Scientist: The surface this nanobody covers is a helical face of SaV-like, a protein from an uncultured Caudovirales phage.

The target sequence is: MDFNEYADQLIEEYNLCCKARPKHNAIDIQLLKDSVGKWASHLATQRSWGNDNEIAEACYQLAPRLKELKEQVIFEVLTNGTV

The starting nanobody is: QVQLVESGGGSVQPGGSLRLSCVVSGYISSIFDIGWFRQVPGKGLEWVSGIFLSDGDTYYADSVKGRFTISQDNAKNTVYLQMNSLKPEDTAMYYCAARLRGDYFSGRFRYWGKGTQVTVSS

Modelled complex:
Amino acid sequence: MDFNEYADQLIEEYNLCCKARPKHNAIDIQLLKDSVGKWASHLATQRSWGNDNEIAEACYQLAPRLKELKEQVIFEVLTNGTV
Amino acid sequence: QVQLVESGGGSVQPGGSLRLSCVVSGYISSIFDIGWFRQVPGKGLEWVSGIFLSDGDTYYADSVKGRFTISQDNAKNTVYLQMNSLKPEDTAMYYCAARLRGDYFSGRFRYWGKGTQVTVSS
Repeated sequence: MDFNEYADQLIEEYNLCCKARPKHNAIDIQLLKDSVGKWASHLATQRSWGNDNEIAEACYQLAPRLKELKEQVIFEVLTNGTV
Repeated sequence: QVQLVESGGGSVQPGGSLRLSCVVSGYISSIFDIGWFRQVPGKGLEWVSGIFLSDGDTYYADSVKGRFTISQDNAKNTVYLQMNSLKPEDTAMYYCAARLRGDYFSGRFRYWGKGTQVTVSS
């Protein structure tokens, strides 16, 4: 598997989630964006300074957290609209 | 508009310990994380460890896990690298670097210190 191509996809998806503007949620969406952000930065670090195994592991750490963020953003948009 | 100053380097025998300091000043609120990097002359930079300033979570390269500990003292705006069980291959110039919140998905550390030398030899 080309983990650099996968990493490109994950970072793009994270960026889109960060640009999304759900109308309102308690504290959850921003806190989740910030929490997932450290995994995105870890992946970015390994792409710049790590090796293929470290990139793969960083992808594995980020992917499930990003999936959770995406699901929350979609849920908020479908139930509360956008701002 | 962020400045980083490293200190604490020196010479030590194998198995010894050193604690590096990275004093951070300027627009500290713009910083997402601080990383430690090292460089042996004639070789590329190697990422060593990092810390997220918002929650204190840490991460480490495999080559230093269990031996190095990164930490912060917010009252002093200082990040530390405690280096234990030092080996000759840890000999390098050590730099701290800051990544801004706008850059955290790019891998770019925008601000760098000038470095502090660590030498591990018999």

Numbering is sequential along each chain, with no antibody scheme. Where does the binder sit?

Colleague: Its CDR loops lie around target Y14 and the stretch from G37 to T45, while framework residues cover target W49. All structures and outcomes here are computed, not measured.

Scientist: What does R99I+G107P do in the binder's CDR3?

Colleague: It is predicted to bind far worse, with no reliable pose. Binder R99 hydrogen-bonds to target T45 and the S41 backbone, which an isoleucine side chain cannot do. Proline also constrains the loop near target W49, so either substitution could be responsible.

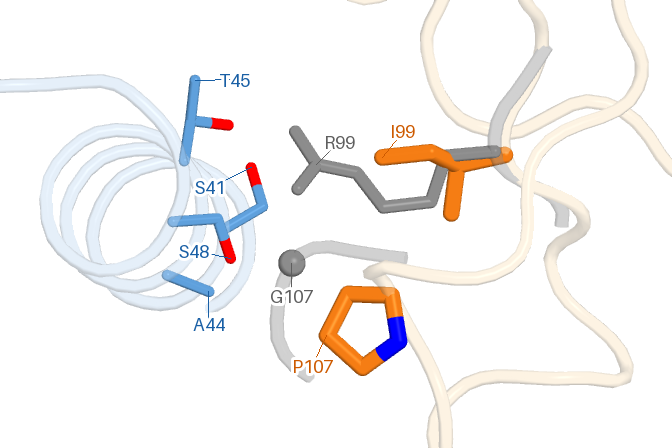
R99I+G107P on the baseline pose near target S41, A44, T45 and S48, with old side chains gray, new ones orange and target residues blue. Each close-up shows one of several predicted models, with close polar atoms joined by dashes; the text counts only contacts that most of the models share.

Scientist: And Y59N+S106T?

Colleague: This variant is superior by the score and becomes the baseline. In CDR2, the smaller N59 rests against target H42, as tyrosine does. In CDR3, T106 grazes target A44, where serine grazes A44 and S48. These contacts don't explain the gain.

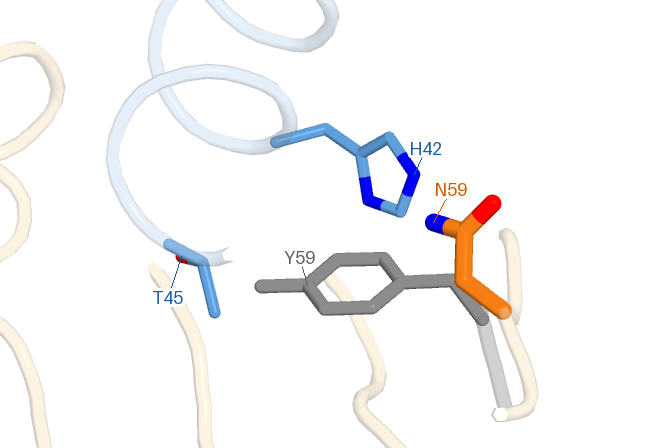
Y59N beside target H42 and T45.

Scientist: How does R99K+F109L fare?

Colleague: It is predicted to weaken binding greatly, and its placement is uncertain. Lysine keeps the charge but shortens the reach toward target S41 and T45. Leucine removes a CDR3 ring that brushes target T45 and W49. Their effects can't be separated here.

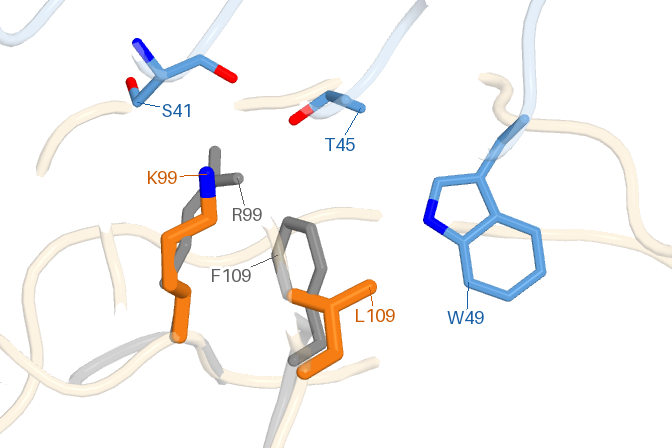
R99K+F109L on the baseline pose near target S41, T45 and W49.

Scientist: What about R99T+F105H?

Colleague: Far inferior by the score, without a dependable pose. Threonine is probably too short for arginine's hydrogen bonds, and histidine makes a CDR3 ring more polar where it skims target N15 and A44.

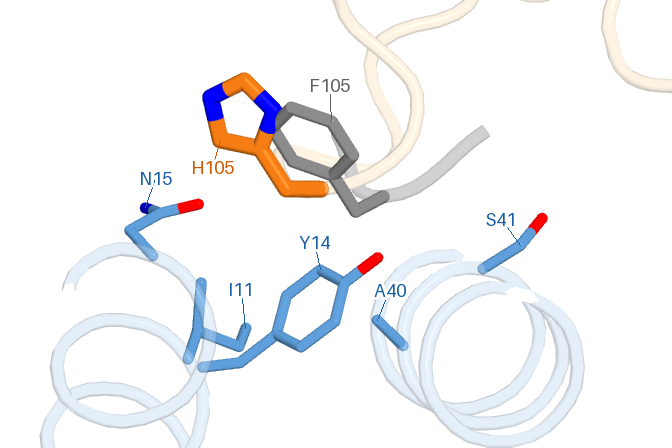
F105H near target I11, Y14, N15, A40 and S41.

Scientist: Suppose we take F52Y+R99I.

Colleague: Binding is predicted to be much worse, and no arrangement is convincing. Tyrosine only adds a hydroxyl to the CDR2 ring lying against target K38. Isoleucine again removes the donor for target S41 and T45, making it the likelier cause.

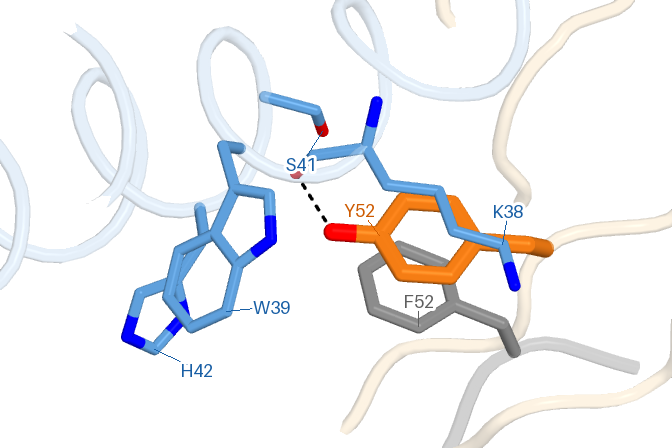
F52Y near target K38, W39, S41 and H42.

Scientist: And R99N+Y104W?

Colleague: The pair is predicted to weaken binding sharply, leaving the pose unresolved. Asparagine shortens position 99, while tryptophan adds bulk and drops the hydroxyl of CDR3's Y104, which packs and hydrogen-bonds with target Y14. Either change might matter.

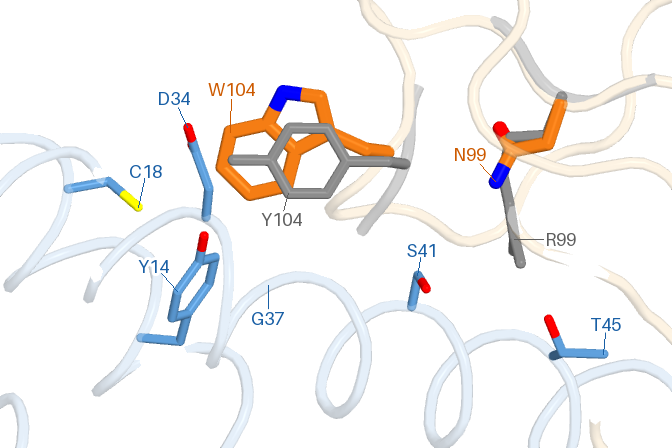
R99N+Y104W on the baseline pose near target Y14, G37, S41 and T45.

Scientist: What happens with F52Y+R99K?

Colleague: It is predicted to bind better, and both substitutions enter the baseline. Y52 still lies against target K38 and adds a hydrogen bond to its backbone. K99 keeps arginine's bonds and adds one to the S41 side chain, while binder F109 settles against target T45. Neither substitution earns sole credit, but lysine evidently fits, which casts suspicion on F109L in the earlier pairing.

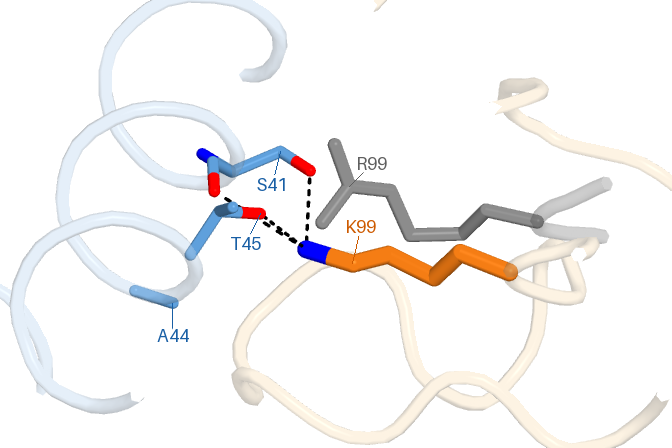
R99K beside target S41, A44 and T45.

Scientist: How about D55H?

Colleague: Alone, it makes the variant far inferior by the score, with no trustworthy pose. D55 in CDR2 packs and forms a salt bridge with target K38. Histidine has no negative charge, so losing that pairing is the probable reason.

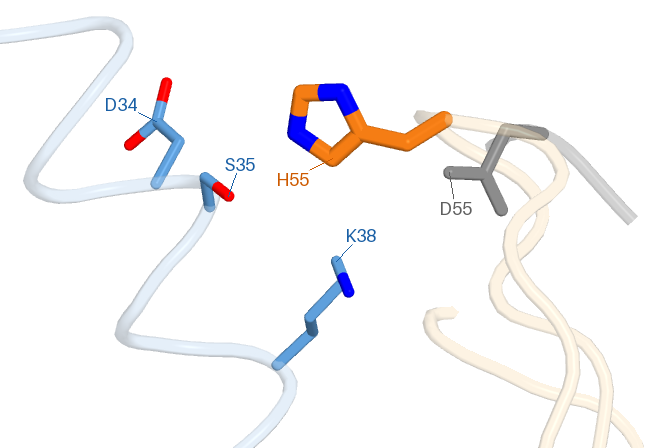
D55H near target D34, S35 and K38.

Scientist: And Y52E?

Colleague: It is predicted to bind much worse, and the docking is uncertain. Glutamate might seem to suit target K38, but binder D55 and D57 already pair with that lysine. I infer that another acid can't replace the ring's packing.

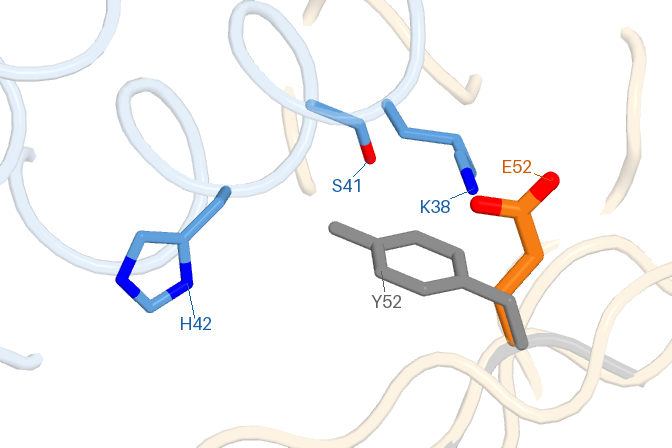
Y52E on the baseline pose near target K38, S41 and H42.

Scientist: What comes of F105V+T106I?

Colleague: A large predicted weakening of binding, without a settled pose. In this baseline, F105 leans on target I11 and N15, which valine may be too short to reach. Isoleucine removes a hydroxyl close to target S41, A44 and T45, another possible cost.

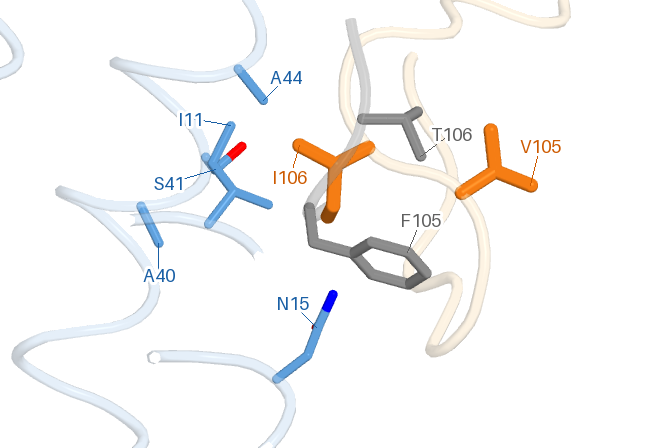
F105V+T106I on the baseline pose near target I11, N15, A40, S41 and A44.

Scientist: Consider N59Y+K99L.

Colleague: That is far inferior by the score and yields no credible pose. Tyrosine restores the starting residue against target H42, where it was compatible with docking. Leucine's side chain cannot hydrogen-bond to target S41 or T45, so I suspect it more.

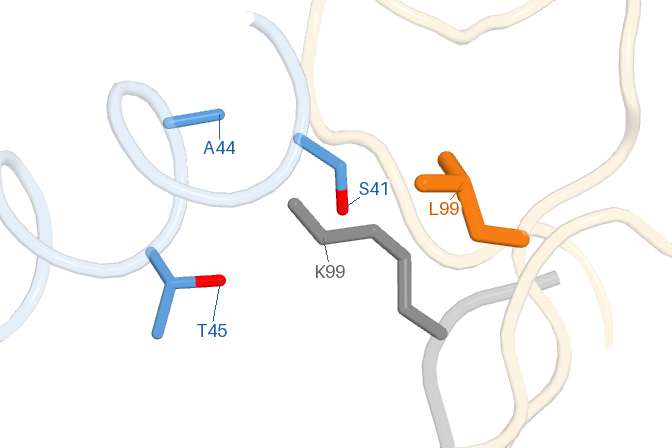
K99L near target S41, A44 and T45.

Scientist: And F32A+G107T?

Colleague: The variant is predicted to bind far worse, its position unclear. Alanine strips away the CDR1 ring covering target K38 and S41. G107 now makes a backbone hydrogen bond to target W49, which a branched side chain could disturb.

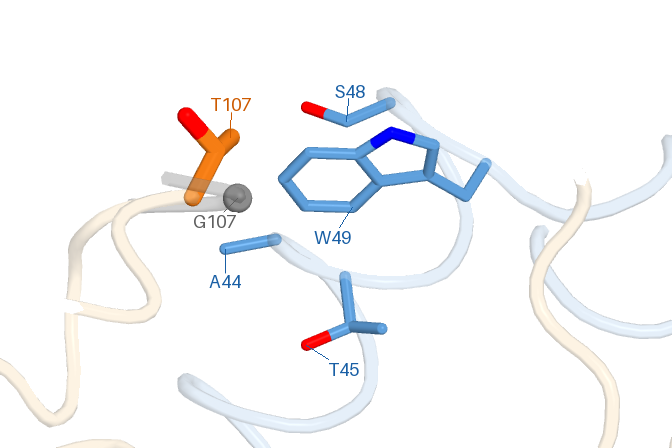
G107T near target A44, T45, S48 and W49.

Scientist: What does F105L do?

Colleague: It is predicted to strengthen binding and joins the baseline. Where phenylalanine touches target I11 and N15, leucine nestles against Y14 and A40. Its flexible, nonpolar side chain seems to fit that neighboring patch better.

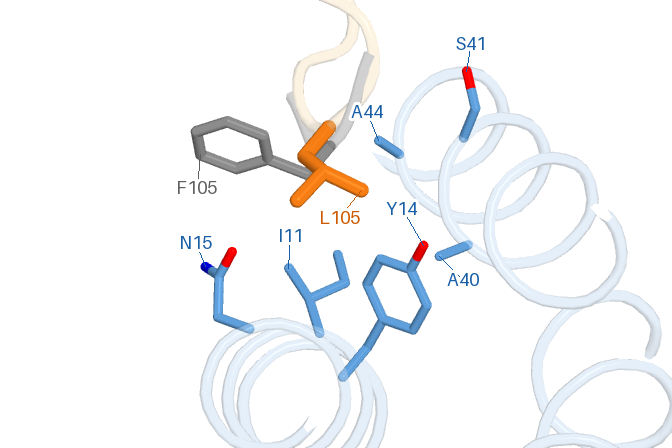
F105L among target I11, Y14, N15, A40, S41 and A44.

Scientist: How does F32L+D57N compare?

Colleague: It is greatly inferior by the score, lacking a reliable pose. Leucine replaces the flat ring against target K38 and S41, and asparagine removes CDR2's other salt bridge to K38. Both alter the same spot, so the cause stays open.

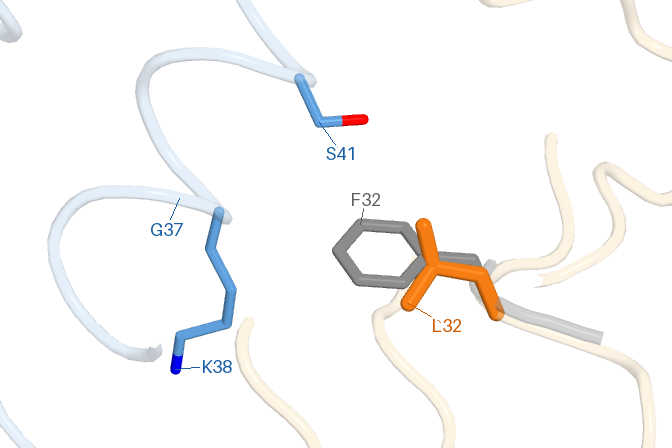
F32L+D57N on the baseline pose near target G37, K38 and S41.

Scientist: And N59M?

Colleague: Predicted binding is about the same, so N59 stays. Methionine keeps the contact with target H42 and also reaches W39, but the extra packing brings no clear benefit.

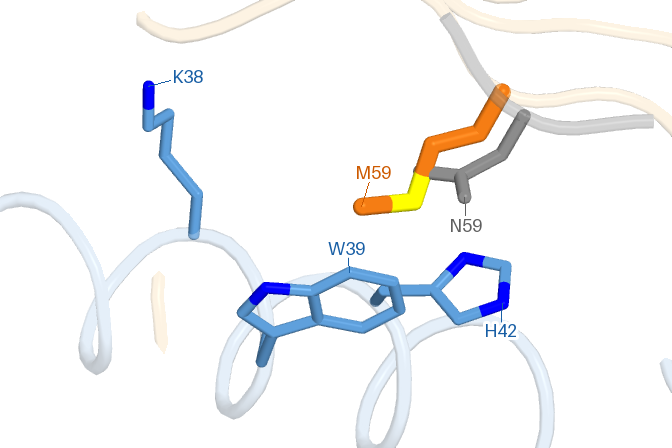
N59M beside target K38, W39 and H42.

Scientist: What about Y52F+N59K?

Colleague: It is roughly level by the score, and the baseline stands. F52 still covers target K38 but loses the backbone hydrogen bond, while K59 touches target W39 and H42. Unless the changes offset each other, the hydroxyl seems dispensable.

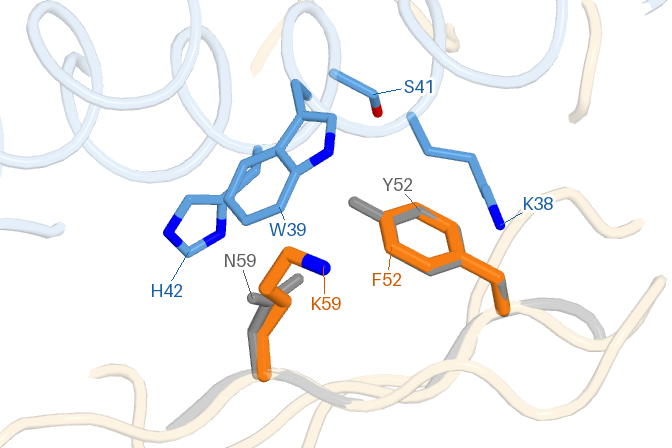
Y52F+N59K beside target K38, W39, S41 and H42.

Scientist: And Y52V?

Colleague: It is predicted to weaken binding considerably. Valine holds no consistent contact with the target, suggesting that K38 needs the ring's reach. Binder framework D62 gains a backbone hydrogen bond to target E54, but that also puts like charges close together.

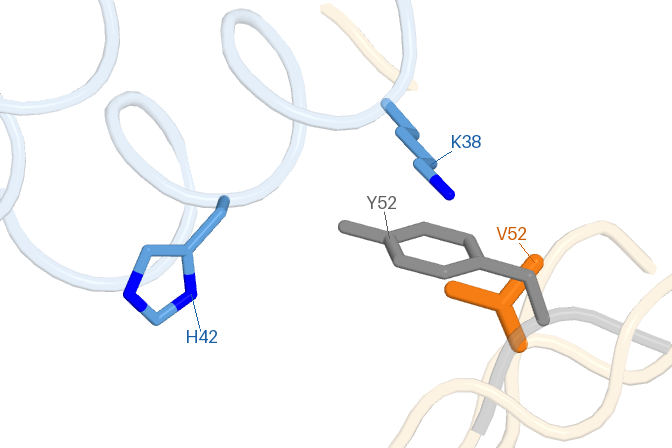
Y52V near target K38 and H42.

Scientist: Which design is best overall?

Colleague: The one carrying F52Y+Y59N+R99K+F105L+S106T. It is predicted to bind far better than the start, with a confidently modelled interface.

Its sequence is: QVQLVESGGGSVQPGGSLRLSCVVSGYISSIFDIGWFRQVPGKGLEWVSGIYLSDGDTNYADSVKGRFTISQDNAKNTVYLQMNSLKPEDTAMYYCAAKLRGDYLTGRFRYWGKGTQVTVSS

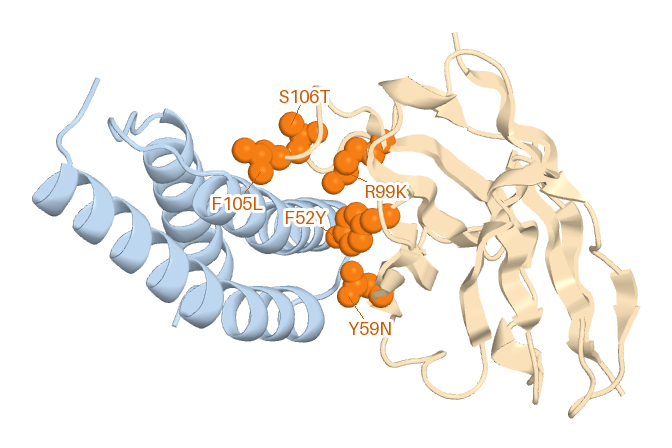
The final complex, target pale blue and binder pale orange, with side chains that differ from the start as orange spheres.

Scientist: So what does this target want from a binder?

Colleague: Around target K38, the predictions favor an aromatic ring at binder position 52 and aspartate at 55. F32 and D57 also look worth keeping, though they change only in pairs. Target S41 and T45 appear to want a long, positively charged donor at 99, lysine or arginine. Leucine at 105 suits target Y14 and A40, with Y104 alongside. Position 59 is permissive.

Target W49 meets binder G107 and framework F37, L45 and W112, while W47 covers target H42, T45 and Q46, although those framework residues are untested. The predictions argue against short or nonpolar residues at 99, losing the ring at 52 or the charge at 55, and, more tentatively, replacing G107 or F109.